# Reviewing a two-helix binder on the helical surface of catenin alpha-2

The target is catenin alpha-2 from Amniota, shown here as a segment that may be one domain of the protein. Alpha-catenins help link cell-cell adhesion complexes to the actin cytoskeleton. The site poses a mixed chemical problem: its helices present a long greasy groove of leucine, isoleucine, valine and alanine, but acidic and basic residues line the edges. A binder has to fill the groove with nonpolar side chains and still match the charges along the rim.

Target sequence: MDVFKDQWEKQVRVLTEAVDDITSVDDFLSVSENHILEDVNKCVIALQEGDVDTLDRTAGAIRGRAARVIHIINAEMENYEAGVYTEKVLEATKLLSETGNHGY

The starting point is an 88-residue minibinder that lays two helices, joined by a short loop, along that groove.

Starting design: MKKEIKKLSKEIIFQLFEDLPDLKKIFKKFRKLVKAFRNGDDDDEEDLEEAIKDLKKDLKDVDEDFEDVYPKIRKLIKLLRKAKKKKQ

Folding the sequences together gives this model.
Amino acid sequence: MDVFKDQWEKQVRVLTEAVDDITSVDDFLSVSENHILEDVNKCVIALQEGDVDTLDRTAGAIRGRAARVIHIINAEMENYEAGVYTEKVLEATKLLSETGNHGY
Amino acid sequence: MKKEIKKLSKEIIFQLFEDLPDLKKIFKKFRKLVKAFRNGDDDDEEDLEEAIKDLKKDLKDVDEDFEDVYPKIRKLIKLLRKAKKKKQ
């Protein structure tokens, strides 16, 4: 009984860790977009002013944040793919059970 | 050097402003995908798989764009540091 609860809580924890720095998908995307926009604007201003330190800092921030956003979105889509695959396996398993695999 | 700095700066700015709309488009597609998955309104598993495949392609393209612009910014930083030393 507690084994299923523990496995469910572990799956929830894994998903939450993928999105845990945010409250929801919408919040995660909004915060990420705003931060990337801010860093791009700062980077453009630094380009115009020749501010090398700000260029270095904002370039790293843009790349790191974009890579993190892409990683998190891919991880979430892998959960969607797993759900589709699991449904297909369950359906196939039910068909095998219904046809009566009596050939022991 | 000054011409190269100006040319590279314009290239970086242009590329960053092309990447932003692409990222916004990806976020819009992803919001739709999340809604479809959570609501179970997707009557066709092929439509969900197609949307995931399409979004993965868009993500790969945007990832490549950011990977491409970063070395350009690093090169510009190097050129700007050289130009600063020469003016001493």
């Amino acid at each position: 009984m507690d084994v299923f609860k523990d496995q469910w809580e572990k799956q929830v924890r894994v998903l939450t860790e993928a999105v845990d720095d945010i409250t929801s998908v919408d919040d995660f995307l909004s915060v990420s977009e705003n931060h990337i926009l801010e860093d791009v604007n700062k980077c453009v201003i630094a380009l115009q002013e020749g501010d090398v330190d700000t260029l270095d800092r904002t370039a790293g921030a843009i790349r790191g944040r974009a890579a993190r956003v892409i990683h998190i979105i891919n991880a979430e889509m892998e959960n969607y793919e797993a759900g589709v695959y699991t449904e297909k396996v369950l359906e196939a398993t039910k068909l095998l059970s219904e046809t009566g695999n009596h050939g022991y | 050097m000054k011409k190269e700095i100006k040319k590279l700066s314009k290239e970086i700015i242009f590329q960053l402003f092309e990447d932003l709309p692409d990222l916004k488009k990806i976020f819009k597609k992803f919001r739709k995908l999340v809604k479809a998955f959570r609501n179970g309104d997707d009557d066709d598993e092929e439509d969900l798989e197609e949307a995931i495949k399409d979004l993965k392609k868009d993500l790969k393209d945007v990832d490549e764009d950011f990977e491409d612009v970063y070395p350009k910014i690093r090169k510009l930083i190097k050129l700007l540091r050289k130009a600063k030393k020469k003016k001493q």

Every structure and every outcome below is computed; nothing has been measured in an assay. Each design is compared with the working design, meaning the best one so far.

## The loop and the inner face of helix 2

The first design carries G40M, in the loop between the binder's helices. Relative to the working design, G40M is predicted to be detrimental to binding, so G40 stays. The glycine has no lasting contact with the target, and the model cannot place the methionine reliably either. A likely reason is that a large, flexible side chain gains nothing here without a settled partner.

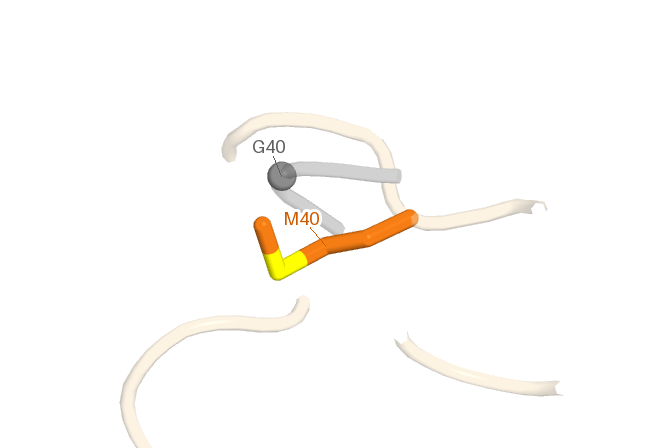
Close-up of G40M, old side chain gray and new one orange; no target residue, which would be blue, is close enough to be drawn. In every panel, a dashed line is a polar contact in that particular model; a bond that most other predictions lack is treated as absent in the text.

The next design carries I52R, early in helix 2. Against the target, the I52R variant is predicted to perform worse than the working design, and it is set aside. The binder's I52 rests against the target's M77 and Y80, whereas R52 has no reliably modelled position. Arginine's charge probably suits this nonpolar contact poorly.

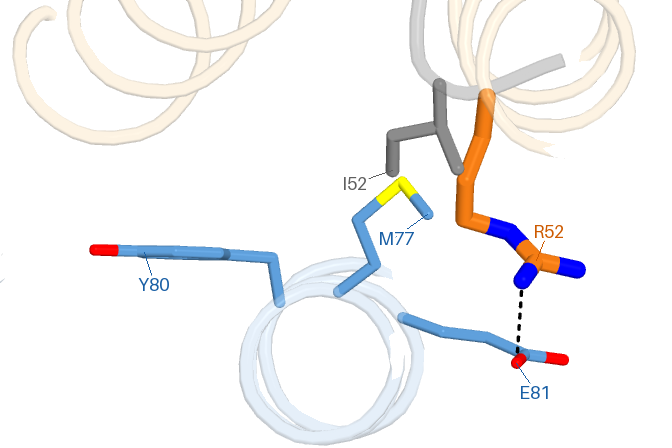
Close-up of I52R beside the target's M77, Y80 and E81.

L59I falls in the middle of helix 2. As a variant of the working design, it is a weaker predicted binder, and L59 is retained. L59 fits against the target's I70 and I73; the placement of I59 is uncertain. Both side chains are nonpolar and equal in size, so the difference may lie in their branching, though the contacts cannot confirm this.

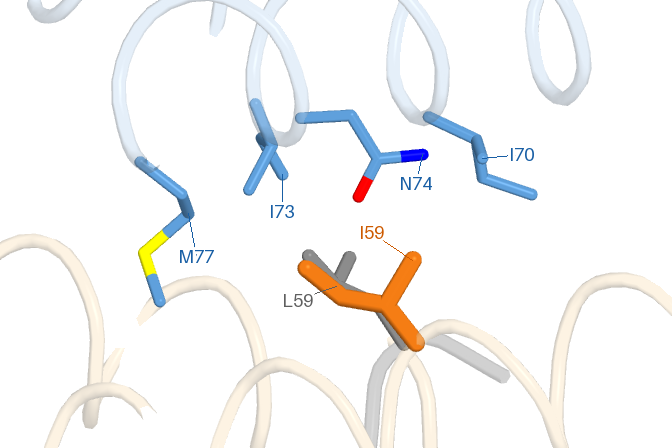
Close-up of L59I with the target's I70, I73, N74 and M77.

## Around R63, then across to M77 and Y80

E67D shortens an acidic side chain further along helix 2. It is E67D whose consequences are modelled here: binding improves, and D67 joins the working design. Both acids form a salt bridge with the target's R63, so the charge match survives the shortening. Elsewhere, the binder's R38 comes to rest against the target's I22. Neither observation fully explains the gain.

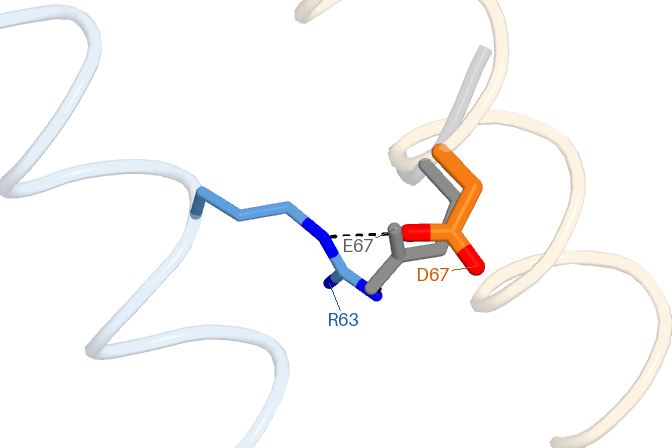
Close-up of E67D facing the target's R63.

L33V is on helix 1, across from the target's M77 and Y80. What L33V does to predicted binding is weaken it, so L33 remains. Leucine touches both target residues, while the smaller valine keeps Y80 and loses M77. The missing reach is a plausible cause. The R38 contact with I22 also disappears.

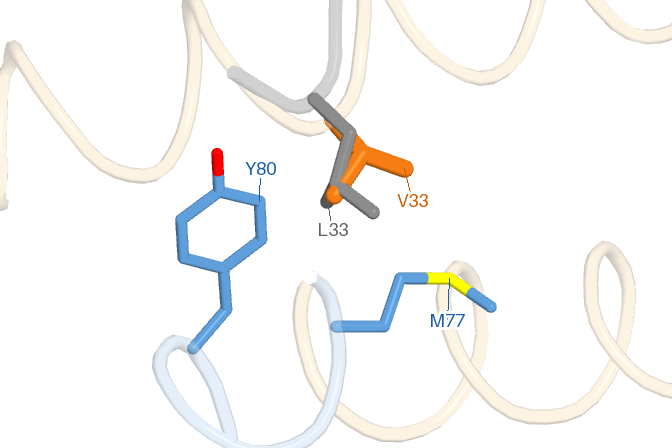
Close-up of L33V with the target's M77 and Y80.

## From the V84 edge to the A59 patch

E49L replaces an acid with a nonpolar residue near the start of helix 2. Think of E49L as a predicted upgrade to binding; L49 is carried forward. In the working design, E49 has no lasting target contact, but L49 settles against the target's V84 and Y85. Gaining nonpolar contact probably outweighs losing the charge, even though the binder's I52 gives up its contact with M77.

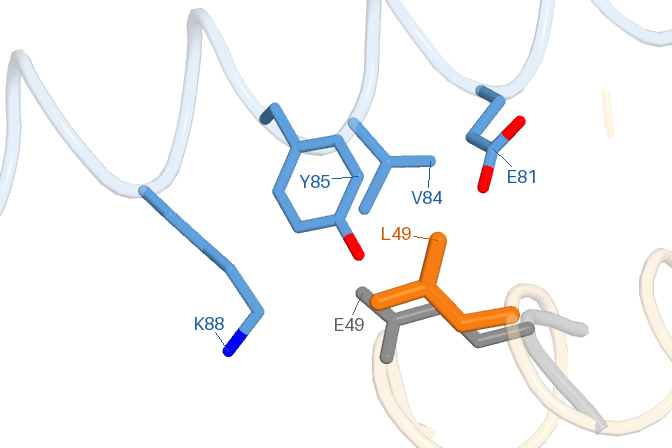
Close-up of E49L among the target's E81, V84, Y85 and K88.

Y70F, in the second half of helix 2, removes a single hydroxyl. Relative to the working design, Y70F is likely detrimental to binding, by prediction, and Y70 is kept. F70 still touches the target's A59 and R63 and even adds I62, so its own contacts do not account for the loss. The binder's nearby R74 does lose its salt bridge with the target's D56, which may contribute.

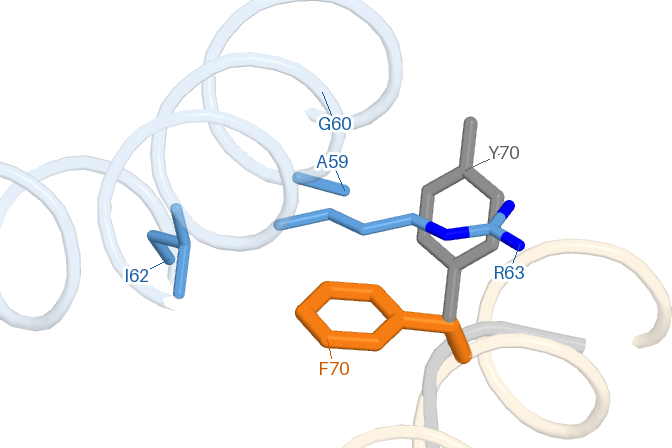
Close-up of Y70F with the target's A59, G60, I62 and R63.

The next design combines E45K/I52E/K56I along the first half of helix 2. Against the target, this variant is predicted to perform far worse than the working design, and none of the three is adopted. E45 touches V84 but sits near the target's like-charged E87 and E91; I52 meets Y80 and E81; K56 covers M77 and forms salt bridges with E78 and E81. None of the replacements has a dependable modelled position. Losing K56's positive charge beside two acids, while placing a new acid near E81, plausibly hurts, but the three effects cannot be separated.

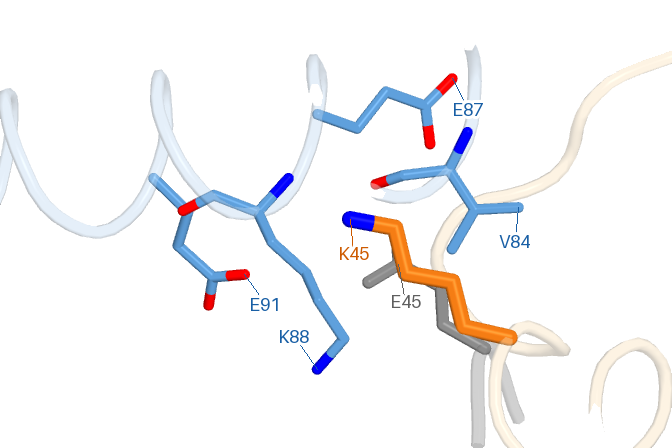
Close-up of E45K laid onto the earlier design's pose, near the target's V84, E87, K88 and E91.

R38G/I73H/I77F spans the end of helix 1 and the later part of helix 2. As a variant of the working design, it is a weaker predicted binder, and all three original residues stay. R38's side chain forms a salt bridge with the target's E76 and hydrogen bonds to Y80 and the backbone of V19; G38 keeps none of these. H73 retains L55 and A59 and adds C43, while F77 retains V52 and D56 but loses L55. Losing the arginine's polar contacts is a reasonable suspect, though the combination does not isolate it.

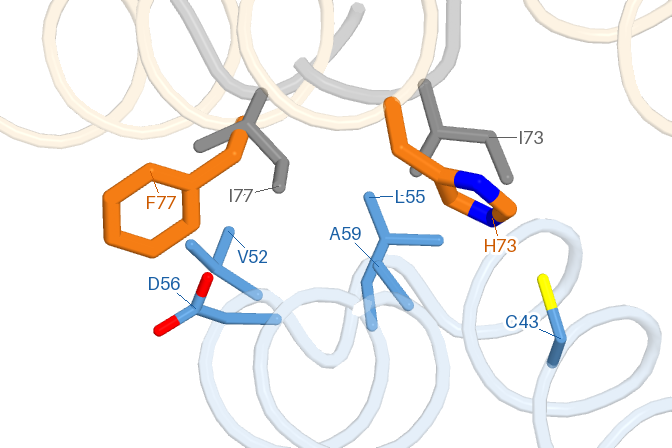
Close-up of I73H and I77F with the target's C43, V52, L55, D56 and A59.

## The end of helix 1, its middle and the loop

F37Y adds a hydroxyl near the end of helix 1. It is F37Y whose consequences are modelled here: binding improves, and Y37 enters the working design. F37 touches the target's Y80 and V84; Y37 keeps only Y80. The contacts therefore do not explain the gain. They show only that an aromatic ring remains beside Y80.

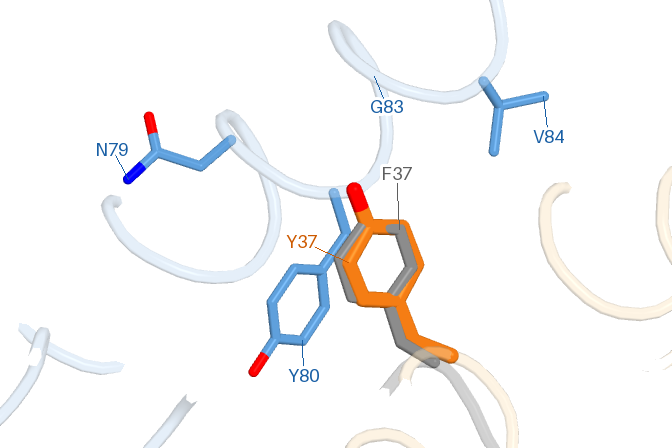
Close-up of F37Y near the target's N79, Y80, G83 and V84.

F27I/G40M/K84R touches the middle of helix 1, the loop and the far end of helix 2. What this combination does to predicted binding is strengthen it, and all three substitutions are carried forward. I27 keeps the target's L29, E33 and V69 but loses I73. R84 makes only marginal contact with G50, where K84 has nothing lasting. M40 now lies against V84 and E87, and the binder's Y37 regains V84. The added nonpolar contact near V84 may help. Because G40M alone is predicted to weaken the earlier design, its value may depend on its surroundings, and the gain belongs to the set.

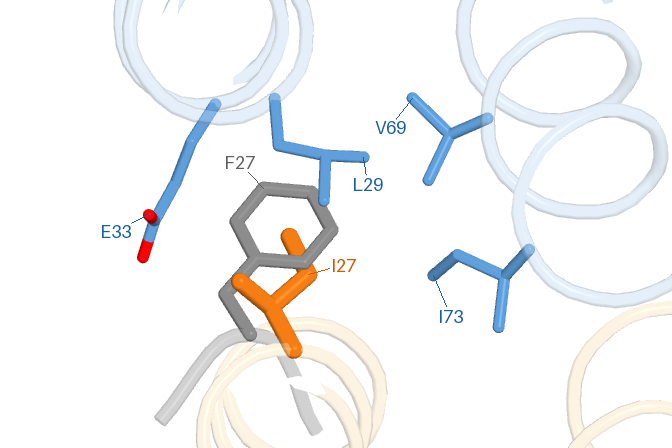
Close-up of F27I with the target's L29, E33, V69 and I73.

## Both ends of the groove, then its center

I12L/F66R/L80W changes one residue on helix 1 and two on helix 2. Think of this combination as a large predicted downgrade to binding; none of it is kept. I12 touches the target's L47, F66 covers I62, R63 and A66, and L80 meets V52. All three replacements lack a reliable modelled position. R66 would bring positive charge toward the target's positive R63 and its nonpolar neighbors, a likely source of trouble, but no variant tests it alone.

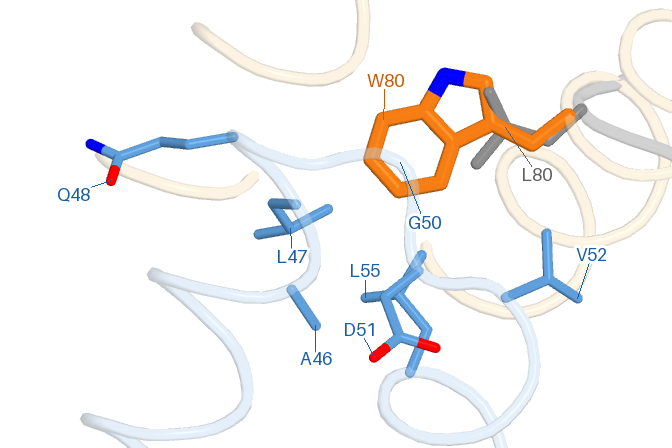
Close-up of L80W laid onto the earlier design's pose, around the target's A46, L47, Q48, G50, D51, V52 and L55.

L33I/L59A/R74M reshapes contacts on both helices. Relative to the working design, this combination is likely beneficial for binding, by prediction, and all three substitutions are adopted. I33 preserves the contact with the target's M77. A59 retains only light contact with I70 and N74 and loses I73, while M74 lightly meets D56 and A59, where R74 has no lasting contact. Meanwhile, the binder's I26 and L55 both gain I73. Nonpolar contact from these neighbors may compensate for the smaller A59, but the gain cannot be assigned to one substitution.

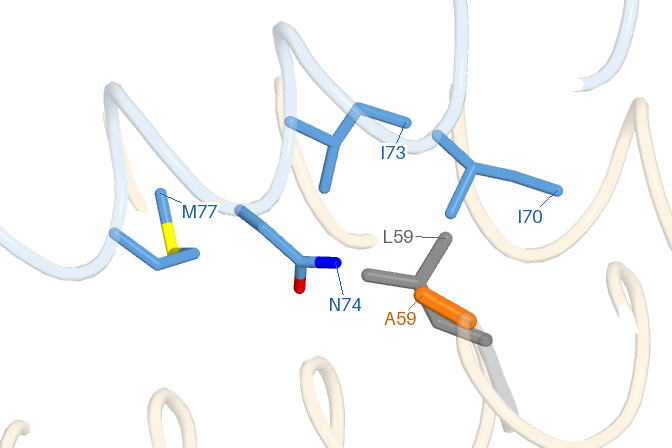
Close-up of L59A with the target's I70, I73, N74 and M77.

## The V84 edge, the L47 end and the M77 contact

E45R reverses a charge near the start of helix 2. Against the target, the E45R variant is predicted to perform about on par with the working design, which keeps E45. Both side chains touch V84. Arginine removes the like-charge proximity to the target's E91 and reaches E87, but it also lies beside the positively charged K88. These effects may roughly cancel.

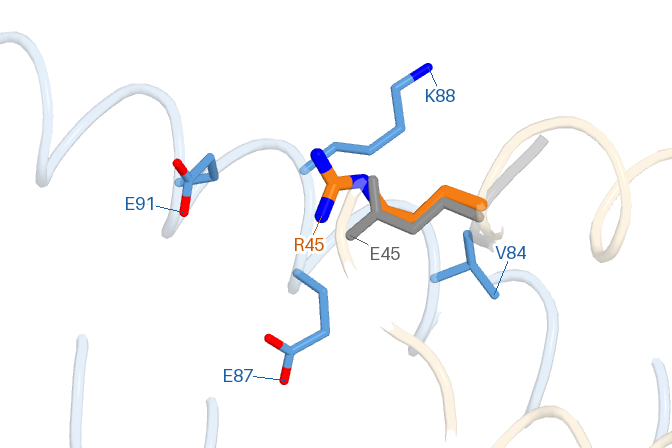
Close-up of E45R among the target's V84, E87, K88 and E91.

L49H/V62I/L76F distributes three changes along helix 2. As a variant of the working design, it is a far weaker predicted binder, and it is not carried forward. L49 touches the target's E81, V84 and Y85, whereas H49 holds no lasting contact. I62 keeps I70, and F76 keeps L47 while adding L55. Replacing nonpolar L49 with a more polar residue is the likeliest weakness on these contacts, though the design does not isolate it.

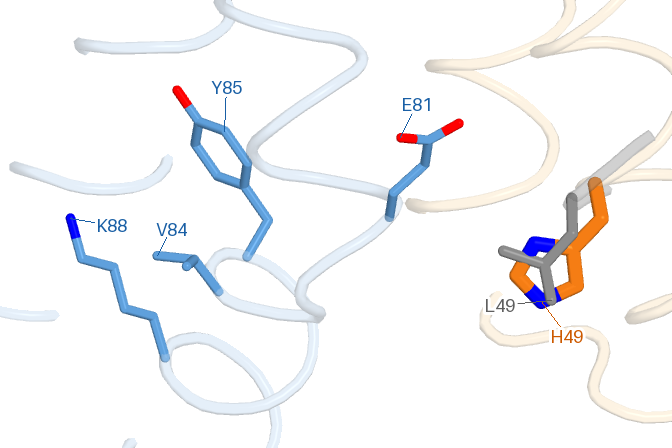
Close-up of L49H near the target's E81, V84, Y85 and K88.

I13M is near the start of the helix 1 contact surface. It is I13M whose consequences are modelled here: binding holds at about the same level, and I13 stays in the working design. I13 touches the target's V44 and L47; M13 keeps V44 alone. Both side chains are nonpolar, which may be why the change is tolerated, and the binder's L16 gains contact with C43.

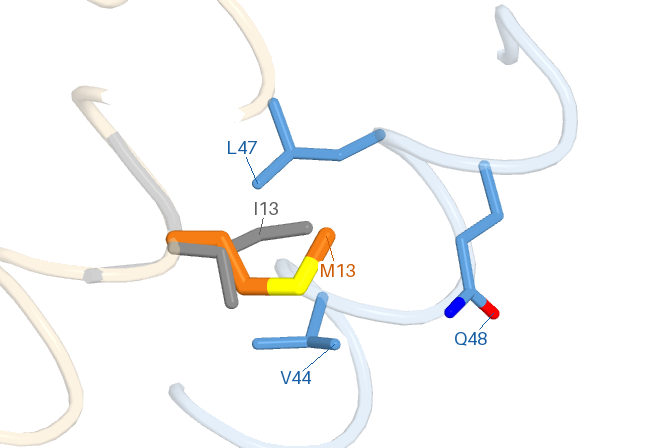
Close-up of I13M with the target's V44, L47 and Q48.

I52N returns to the early part of helix 2. What I52N does to predicted binding is weaken it greatly, so I52 remains. The isoleucine touches the target's M77, Y80 and E81. N52 hydrogen bonds to the backbone of M77 and still touches M77 and E81, but loses Y80. The new polar contact probably does not repay the loss of nonpolar surface.

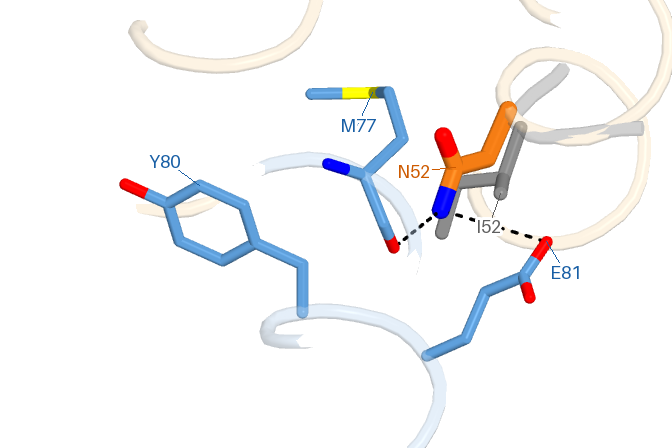
Close-up of I52N with the target's M77, Y80 and E81.

## The final design

The best design overall is the working design that emerges from L33I/L59A/R74M. Compared with the start, it carries F27I, L33I, F37Y, G40M, E49L, L59A, E67D, R74M and K84R, and its predicted improvement is large.

Final design: MKKEIKKLSKEIIFQLFEDLPDLKKIIKKFRKIVKAYRNMDDDDEEDLLEAIKDLKKDAKDVDEDFDDVYPKIMKLIKLLRKARKKKQ

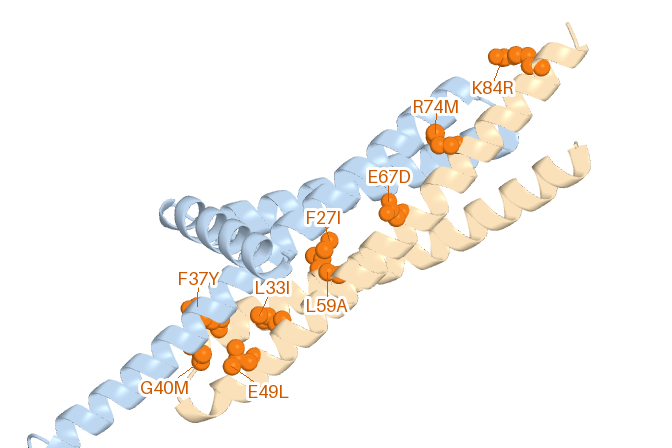
The whole final complex, target pale blue and binder pale orange, with side chains that differ from the start shown as orange spheres.

## What this target wants from a binder

The predictions favor a continuous nonpolar core with selected charges at its rim. Position 52 gives the clearest lesson: it favors isoleucine against the target's M77 and Y80. Arginine and asparagine each weaken predicted binding alone, and glutamate appears in a much weaker combination. Position 33 favors a side chain that reaches M77: leucine and isoleucine do, while valine falls short. Position 49 favors leucine over glutamate at the V84 and Y85 edge; histidine there belongs to a losing set.

At the rim, aspartate at 67 keeps the charge match with R63 and is favored over glutamate. Tyrosine is favored over phenylalanine at both 37 and 70, although the contacts do not fully say why. Position 13 accepts isoleucine or methionine, and position 45 accepts glutamate or arginine.

Some lessons stay conditional. Methionine at 40 is unfavorable alone in the starting design but belongs to a favorable combination later. At 59, isoleucine is weaker than leucine, while alanine appears in a stronger set, so size alone is no guide. Isoleucine at 27 is also supported only as part of a set.

The main things to avoid are polar or charged replacements at 52 and, more tentatively, positive charge at 66 near R63 or the loss of the polar contacts made by R38 and K56. When a substitution looks attractive, the predictions favor checking which target contacts survive, not just how many new ones appear.